# A nanobody on the strands of a T9SS sorting domain protein

The surface covered by this nanobody is a set of beta strands and their adjoining loops, with hydrophobic and polar side chains lying side by side. It belongs to a T9SS type A sorting domain-containing protein from Verrucomicrobiota, and the sequence may represent just one domain. Nothing here is measured: every structure and outcome is a computed prediction.

Target sequence: MKHSLLKTLAILILAGSSIGTAAAEGPLPFEVKVGDQAATHKAGEPFAQIEKPVAADAGISIGNKAEMTIINVHKTAADGVTPDQSAQTAIIILQGTNAGKLDQTMDKQKLSPGKYLLSISSGENTATIKFEVK

Starting nanobody: EVQLVESGGGLVQPGGSLRLSCAASGSISGINMMAWYRQAPGKGRELVAGIFNGRYIVYADSVKGRFTISRDNAKNTLYLQMNSLRPEDTAVYYCAFVNFGTSPYGMDKYWGQGTLVTVSS

Predicted complex (target, then binder):
């Protein structure tokens, strides 16, 4: 597991893309809003975050101009940062738009209450934020 | 760890066709996106086509109706059939396999070294 993360970091750096550790700890390369909340990064935190729980159908908006934005939503362990390897990922594709909703997954599944990560790839930029669904 | 090798690029006249292949070796456990990207001179790398969760297919608007992504699970190979090629399709094409959401840092993305497609008269 850790060796895969290190390989990913090296590959993305060589290709000019952001990966794992570096992307998770840096400032957001674009604004991310979920519901009425903007994601903020607090010093010492591994990810930017949405402070208050959101509805399972909350809106998402991305402050990056790109033809296509890929959003992965993955439930985490109780720590709010470690992905739950037993949970299915939900994928949201924003094509021709920078806005959508959490319930617009390709599988048409609604998110259950719990802690999650949003992993966003938009153009050449990536971001990961943590949030909670009520 | 996944290693990806692209092939099938070359020089072709406008209106021609090429078929790109991407052979994967190593474990693809946890990979939930298989895609082709391209990078033209002076531009950023852009998604051309992707297969998500082994079933959902997406194309960039610029290639819809001309390009077809497919895979051969028995050979761990991803394909891009490119028809009706235009000069603006000239780029280095990269295969990418992505593990979204199972990495402790949000994603693992594996790239090939790229294959050059030149569309010129």
């Amino acid at each position: 597991m850790k060796h895969s993360l290190l390989k990913t970091l090296a590959i993305l750096i060589l290709a000019g893309s952001s990966i794992g550790t570096a992307a998770a700890e840096g400032p957001l390369p674009f604004e991310v809003k979920v519901g009425d909340q903007a994601a903020t990064h607090k010093a010492g935190e591994p990810f930017a975050q949405i402070e208050k729980p959101v509805a399972a159908d909350a809106g998402i908006s991305i402050g990056n101009k790109a033809e296509m934005t890929i959003i992965n939503v993955h439930k985490t362990a109780a720590d709010g940062v470690t992905p739950d390897q037993s949970a299915q990922t939900a994928i949201i594709i924003l094509q021709g738009t920078n806005a959508g909703k959490l319930d617009q997954t390709m599988d048409k599944q609604k998110l259950s209450p719990g802690k999650y990560l949003l992993s966003i790839s938009s153009g050449e930029n990536t971001a990961t934020i943590k949030f909670e669904v009520k | 760890e996944v290693q990806l090798v692209e092939s099938g690029g070359g020089l072709v006249q406008p209106g021609g066709s090429l078929r790109l292949s991407c052979a994967a070796s190593g474990s693809i456990s946890g990979i939930n996106m298989m895609a082709w990207y391209r990078q033209a001179p002076g531009k950023g790398r852009e998604l051309v086509a992707g297969i998500f969760n082994g079933r959902y297919i997406v194309y960039a608007d610029s290639v819809k109706g001309r390009f077809t992504i497919s895979r051969d699970n028995a050979k761990n190979t991803l394909y891009l059939q490119m028809n009706s090629l235009r000069p603006e399709d000239t780029a280095v094409y990269y295969c990418a396999f992505v593990n979204f959401g199972t990495s402790p840092y949000g994603m693992d993305k594996y790239w090939g070294q790229g294959t050059l497609v030149t569309v010129s008269s």

Residues are numbered sequentially along each chain, without an antibody numbering scheme. At the start, the binder's CDR2 and framework cover target M68, I70, I91 and I93, while CDR3 reaches target N72, Q85, S119 and T126. All replacements are in the binder.

## CDR3 and the hydrophobic patch

The G106S variant's predicted affinity for the target is lower than that of the starting design. The CDR3 glycine makes a backbone hydrogen bond with target S119, whereas serine holds no steady contact and the pose shifts. There may be little room for a side chain here.

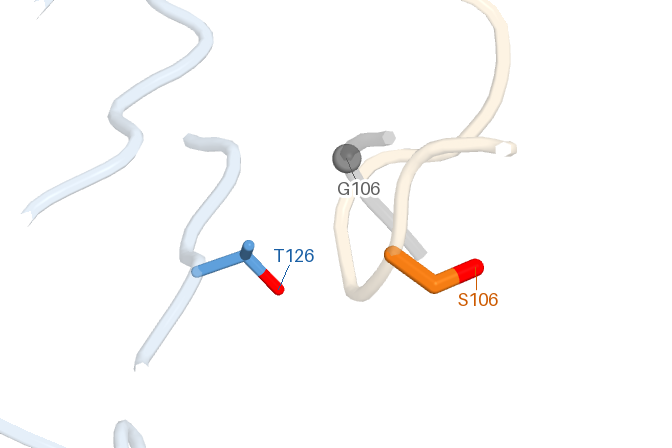
G106S near target T126, with the old binder laid onto the new pose; in close-ups the old side chain is gray, the new one orange and target residues blue. Only one of the repeated predictions is pictured each time, with dashes for its possible hydrogen bonds; some don't hold up in repeat predictions, and the text doesn't count them.

Against the starting design, F52K+F100Y is predicted to make a far poorer binder. F52 in CDR2 rests on target I70, I91 and I93, and F100 in CDR3 on target I70 and N72. The variant has no reliable pose. A charge among isoleucines is plausibly costly, but this pair cannot separate the two replacements.

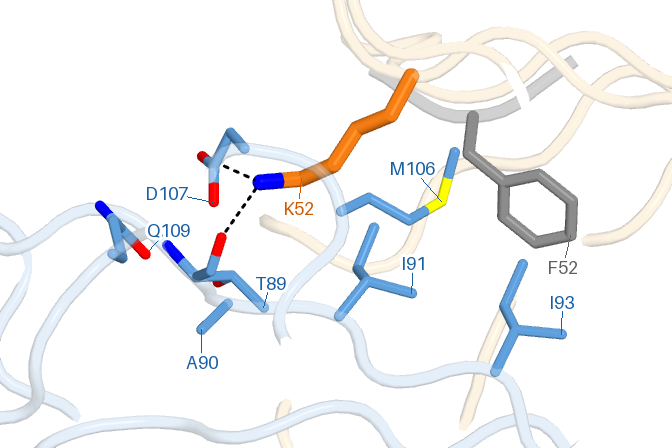
F52K near target I91, I93 and M106.

With the starting design as baseline, G101Y keeps predicted affinity about level. This CDR3 glycine only grazes the target, while tyrosine lies against target H74 and T89 in a shifted pose. The added contact brings no clear benefit, and glycine stays.

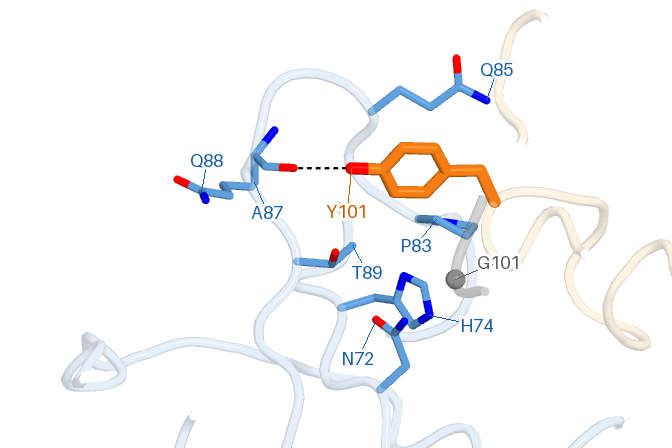
G101Y near target N72, H74 and T89.

Think of Y105R as an upgrade to predicted binding; it becomes the best design so far. The CDR3 tyrosine brushes target L5, G20 and F47, and arginine brushes only F47. Elsewhere, binder D61 gains a backbone hydrogen bond with target E67, and binder N32 loses its bond to target T89. These contacts do not readily explain the gain.

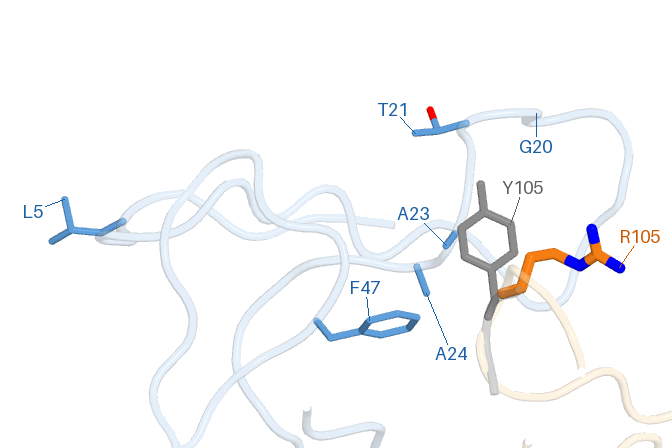
Y105R near target L5, G20 and F47.

V58Y, placed in the best design so far, shifts modelled binding very unfavorably. The CDR2 valine touches target M68 and I93. Tyrosine keeps I93 and hydrogen-bonds to target Q95, but the pose moves, breaking the backbone bonds of binder Y59 with target Q95 and binder D61 with target E67. The rigid ring may push this edge out of place.

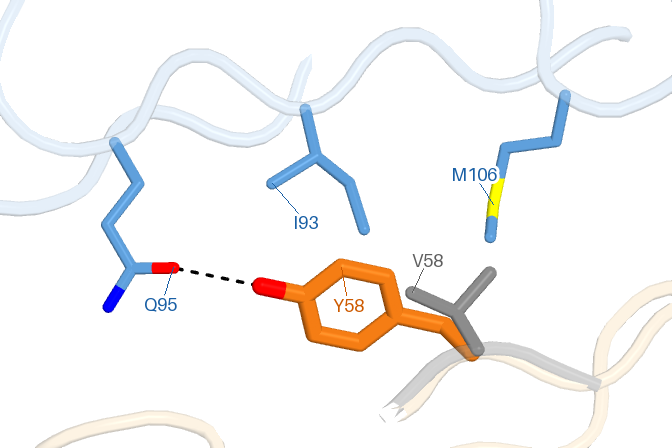
V58Y near target I93, Q95 and M106, with the old binder laid onto the new pose.

With F52Y in place, the binder appears to roughly match the best design so far in predicted binding. Of the three target isoleucines under the phenylalanine, tyrosine keeps only I70. An aromatic ring may be enough here, and F52 stays.

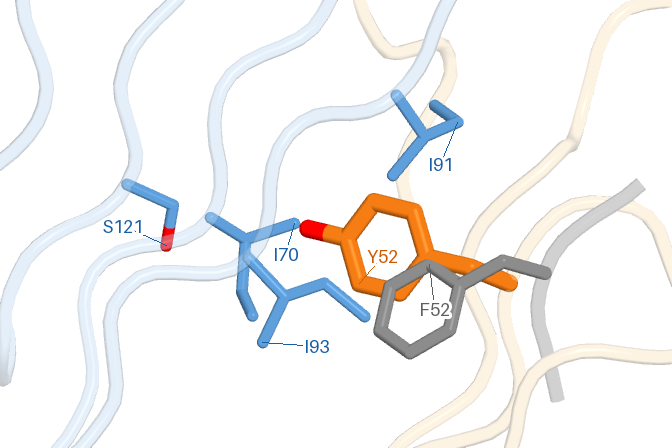
F52Y near target I70, I91 and I93.

## The polar strands and neighboring loops

The G101N variant's computed affinity is about the same as that of the best design so far. Unlike glycine, asparagine hydrogen-bonds to target N72 and H74 and leans on P83, with a shift in pose. The new bonds may merely replace bonds to water, and the change is not kept.

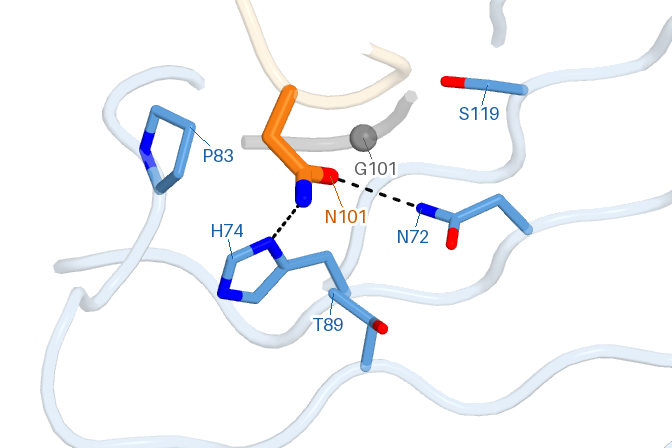
G101N near target N72, H74 and P83.

Against the best design so far, R55V+K109L is predicted to leave a poorer binder. Position 55 in CDR2 has no steady contact before or after. In CDR3, K109 hydrogen-bonds to target S121, which a leucine side chain cannot do. That loss is a plausible cause, though neither replacement is isolated.

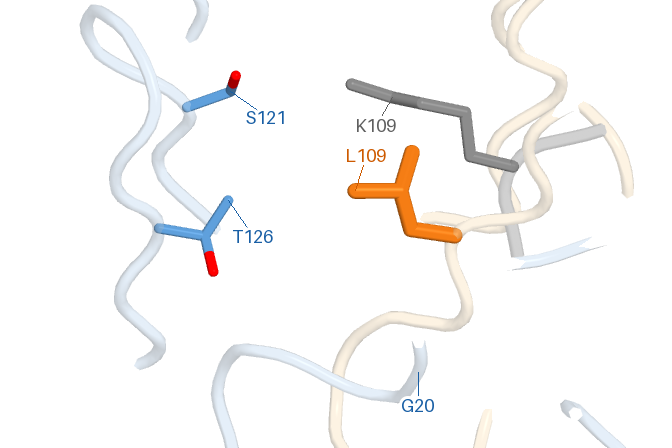
K109L near target S121 and T126.

Taking the best design so far as baseline, N53W+K109R raises predicted affinity, and both are carried forward. In CDR2, asparagine scarcely reaches target T89 and I91, while tryptophan covers both and N72 as well. R109 keeps the bond to target S121 and adds one to the backbone of target E124. A broader ring and a longer hydrogen-bond donor could each contribute.

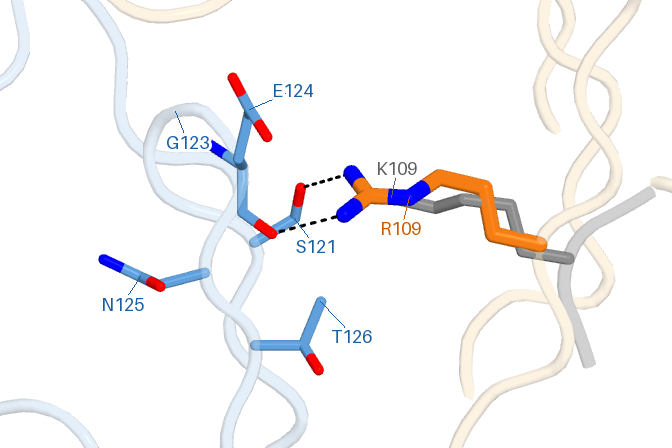
K109R near target S121, G123 and E124.

T102V counts as a downgrade to predicted binding from the best design so far. Both residues at this CDR3 position make the same backbone hydrogen bond with target Q85, so the contacts leave the drop unexplained. Exchanging a hydroxyl for a methyl may simply suit these polar surroundings poorly.

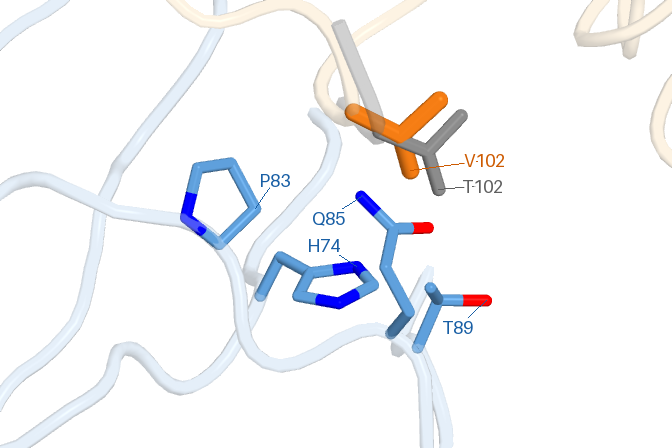
T102V near target H74, P83 and Q85.

W53S+T102K, placed in the best design so far, leaves modelled binding about where it was. Serine gives up the tryptophan's coverage and only skims target I91. Lysine keeps the backbone bond with target Q85, lies against H74, and bonds to the backbone of target Q85 and A87. A loss and a gain may cancel, and neither replacement is kept.

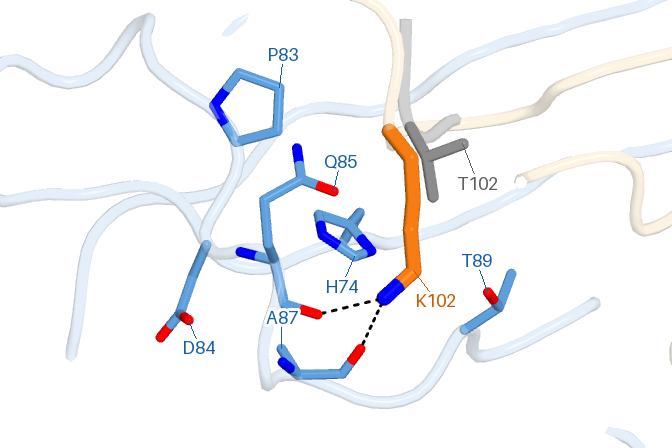
T102K near target H74, Q85 and A87.

With G101R+P104L in place, the binder is predicted to badly underperform the best design so far. Both original CDR3 residues contact the target only lightly, G101 near N72 and H74, and P104 near F47 and P83. No dependable pose emerges for the variant. Position 101 accepts tyrosine and asparagine, so bulk alone is an unlikely cause; the new charge or the loss of proline's rigidity may be responsible.

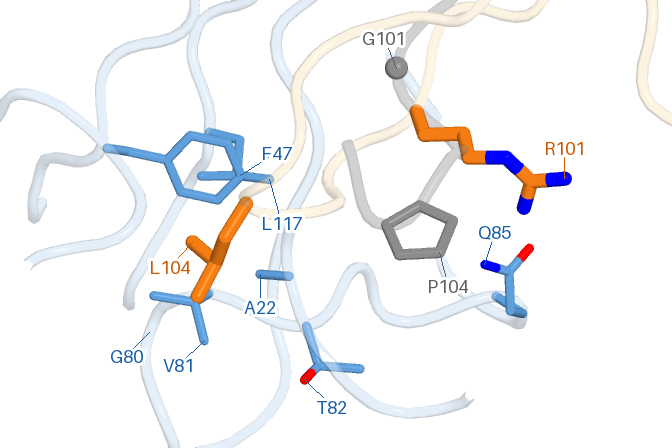
G101R+P104L near target F47, V81 and Q85, with the variant laid onto the earlier design's pose.

## Around target S121 and I93

The F100Y+R109N variant's predicted affinity is much lower than that of the best design so far. F100 lies across target I70, I71, N72, S119 and S121, with a backbone bond to N72. Tyrosine keeps its packing against N72 and S119 and hydrogen-bonds to S121. The short N109 loses arginine's bonds to target S121 and E124 and just grazes T126.

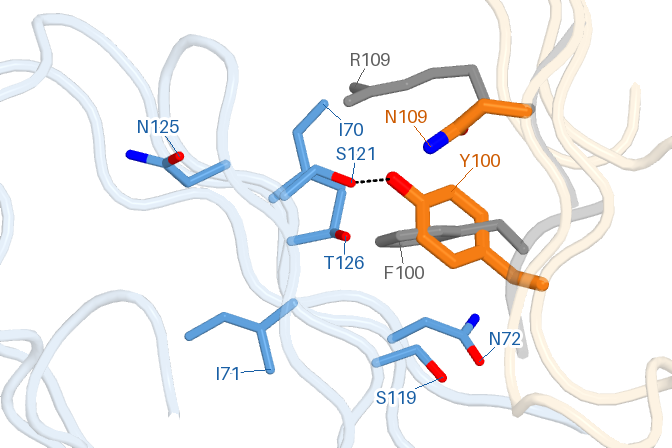
F100Y+R109N near target N72, S119, S121 and T126.

Against the best design so far, F100Y alone is predicted to leave binding essentially unchanged, and it is not adopted. The ring stays on target I70, N72 and S119, and its hydroxyl bonds to target S121 as binder R109 lets go of it. This points to R109N as the damaging part of the previous pair. It also casts more suspicion on F52K earlier, although that background differs.

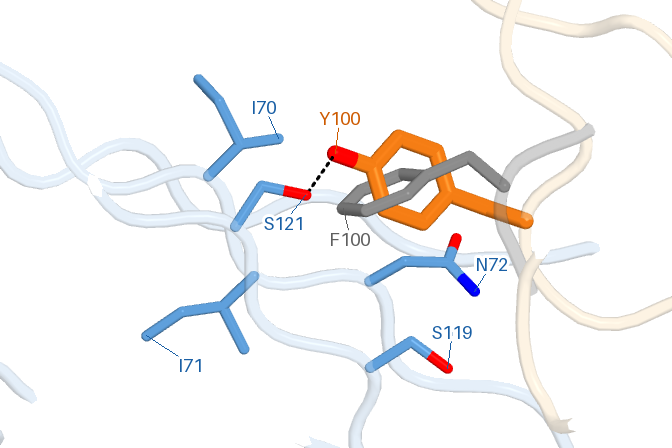
F100Y near target I70, N72, S119 and S121.

Relative to the best design so far, V58R+F100Y raises predicted affinity, and both are kept. Y100 makes the same contacts as it does alone, so the gain appears to come from V58R, by itself or in concert with the tyrosine. R58 retains target I93 but loses M68, and binder Y56 gains a bond to the backbone of target M106. Unlike tyrosine at 58, flexible arginine may fit while sparing the nearby backbone bonds.

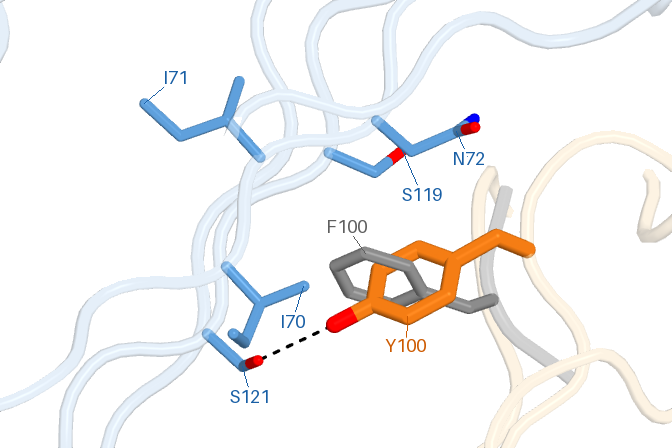
F100Y, in the V58R+F100Y design, near target I70, N72 and S121.

## The rim of the interface

Think of R105F as a large downgrade to predicted binding from the best design so far. R105 now rests against target A22, and with phenylalanine the pose becomes uncertain. So small a contact hardly explains this. Since arginine also outdoes tyrosine here, the position may prefer a flexible, water-friendly side chain.

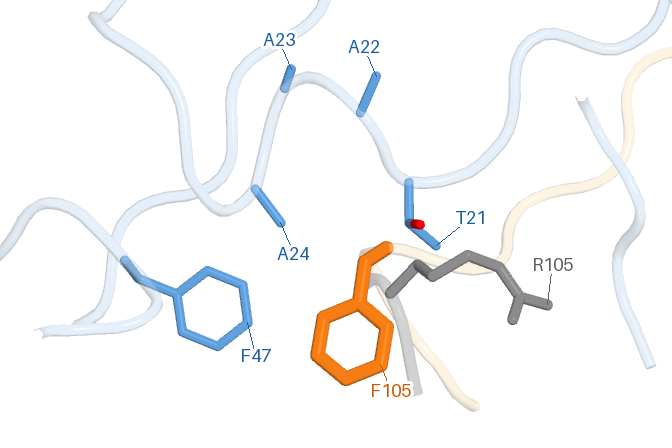
R105F near target A22, A23 and F47.

Y56N+G106A, placed in the best design so far, shifts modelled binding sharply for the worse. Y56 in CDR2 lies against target M106 and D107 and hydrogen-bonds to both, while binder G106 holds its backbone bond with target S119. The variant yields no trustworthy pose. Asparagine may be too short, or alanine may crowd the site as serine seems to; either could be responsible.

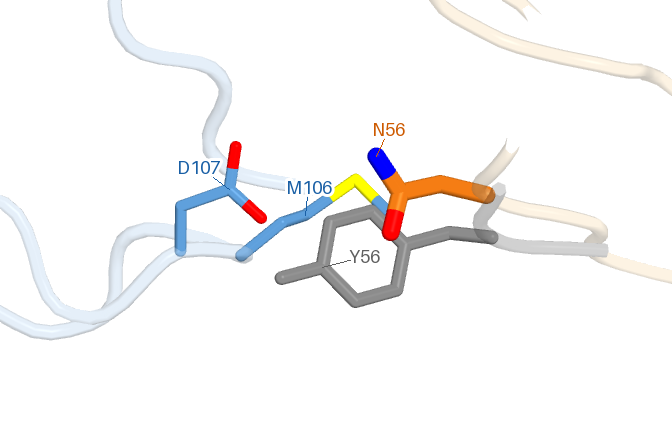
Y56N near target M106 and D107.

## What the target asks of a binder

The best design overall carries N53W+V58R+F100Y+Y105R+K109R. It has a confidently modelled interface and is predicted to bind far better than the start.

Final nanobody: EVQLVESGGGLVQPGGSLRLSCAASGSISGINMMAWYRQAPGKGRELVAGIFWGRYIRYADSVKGRFTISRDNAKNTLYLQMNSLRPEDTAVYYCAFVNYGTSPRGMDRYWGQGTLVTVSS

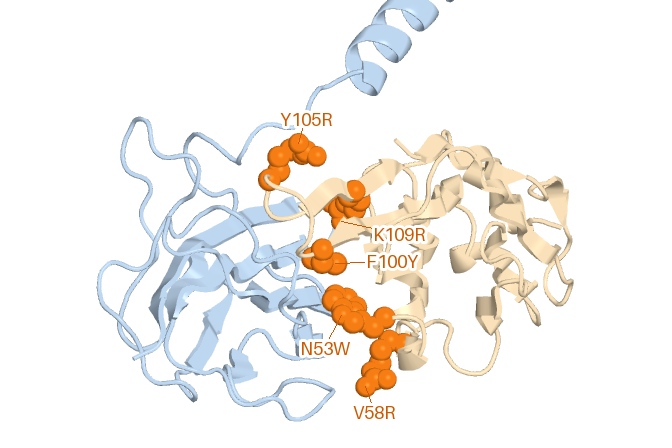
The whole final complex, with the target pale blue, the binder pale orange and side chains that differ from the start as orange spheres.

The predictions favor hydrophobic cover for target M68, I70, I91 and I93, supplied by binder M33, L47 and aromatic rings at 52 and 100, where phenylalanine and tyrosine perform similarly. Binder W53 extends that cover toward target T89, and Y56 meets target M106 and D107, though neither is tested alone.

Around this core, the predictions favor arginine at binder 58 and 105, a long basic side chain at 109 near target G123 and E124, and a polar residue at 102. Glycine at binder 106 preserves the backbone bond with target S119, while extra contacts from 101 earn no clear gain.

They argue against tyrosine at binder 58, phenylalanine at 105, valine at 102, serine at 106 and asparagine at 109. Less certainly, they also warn against lysine at 52 and against changing G101 and P104 together.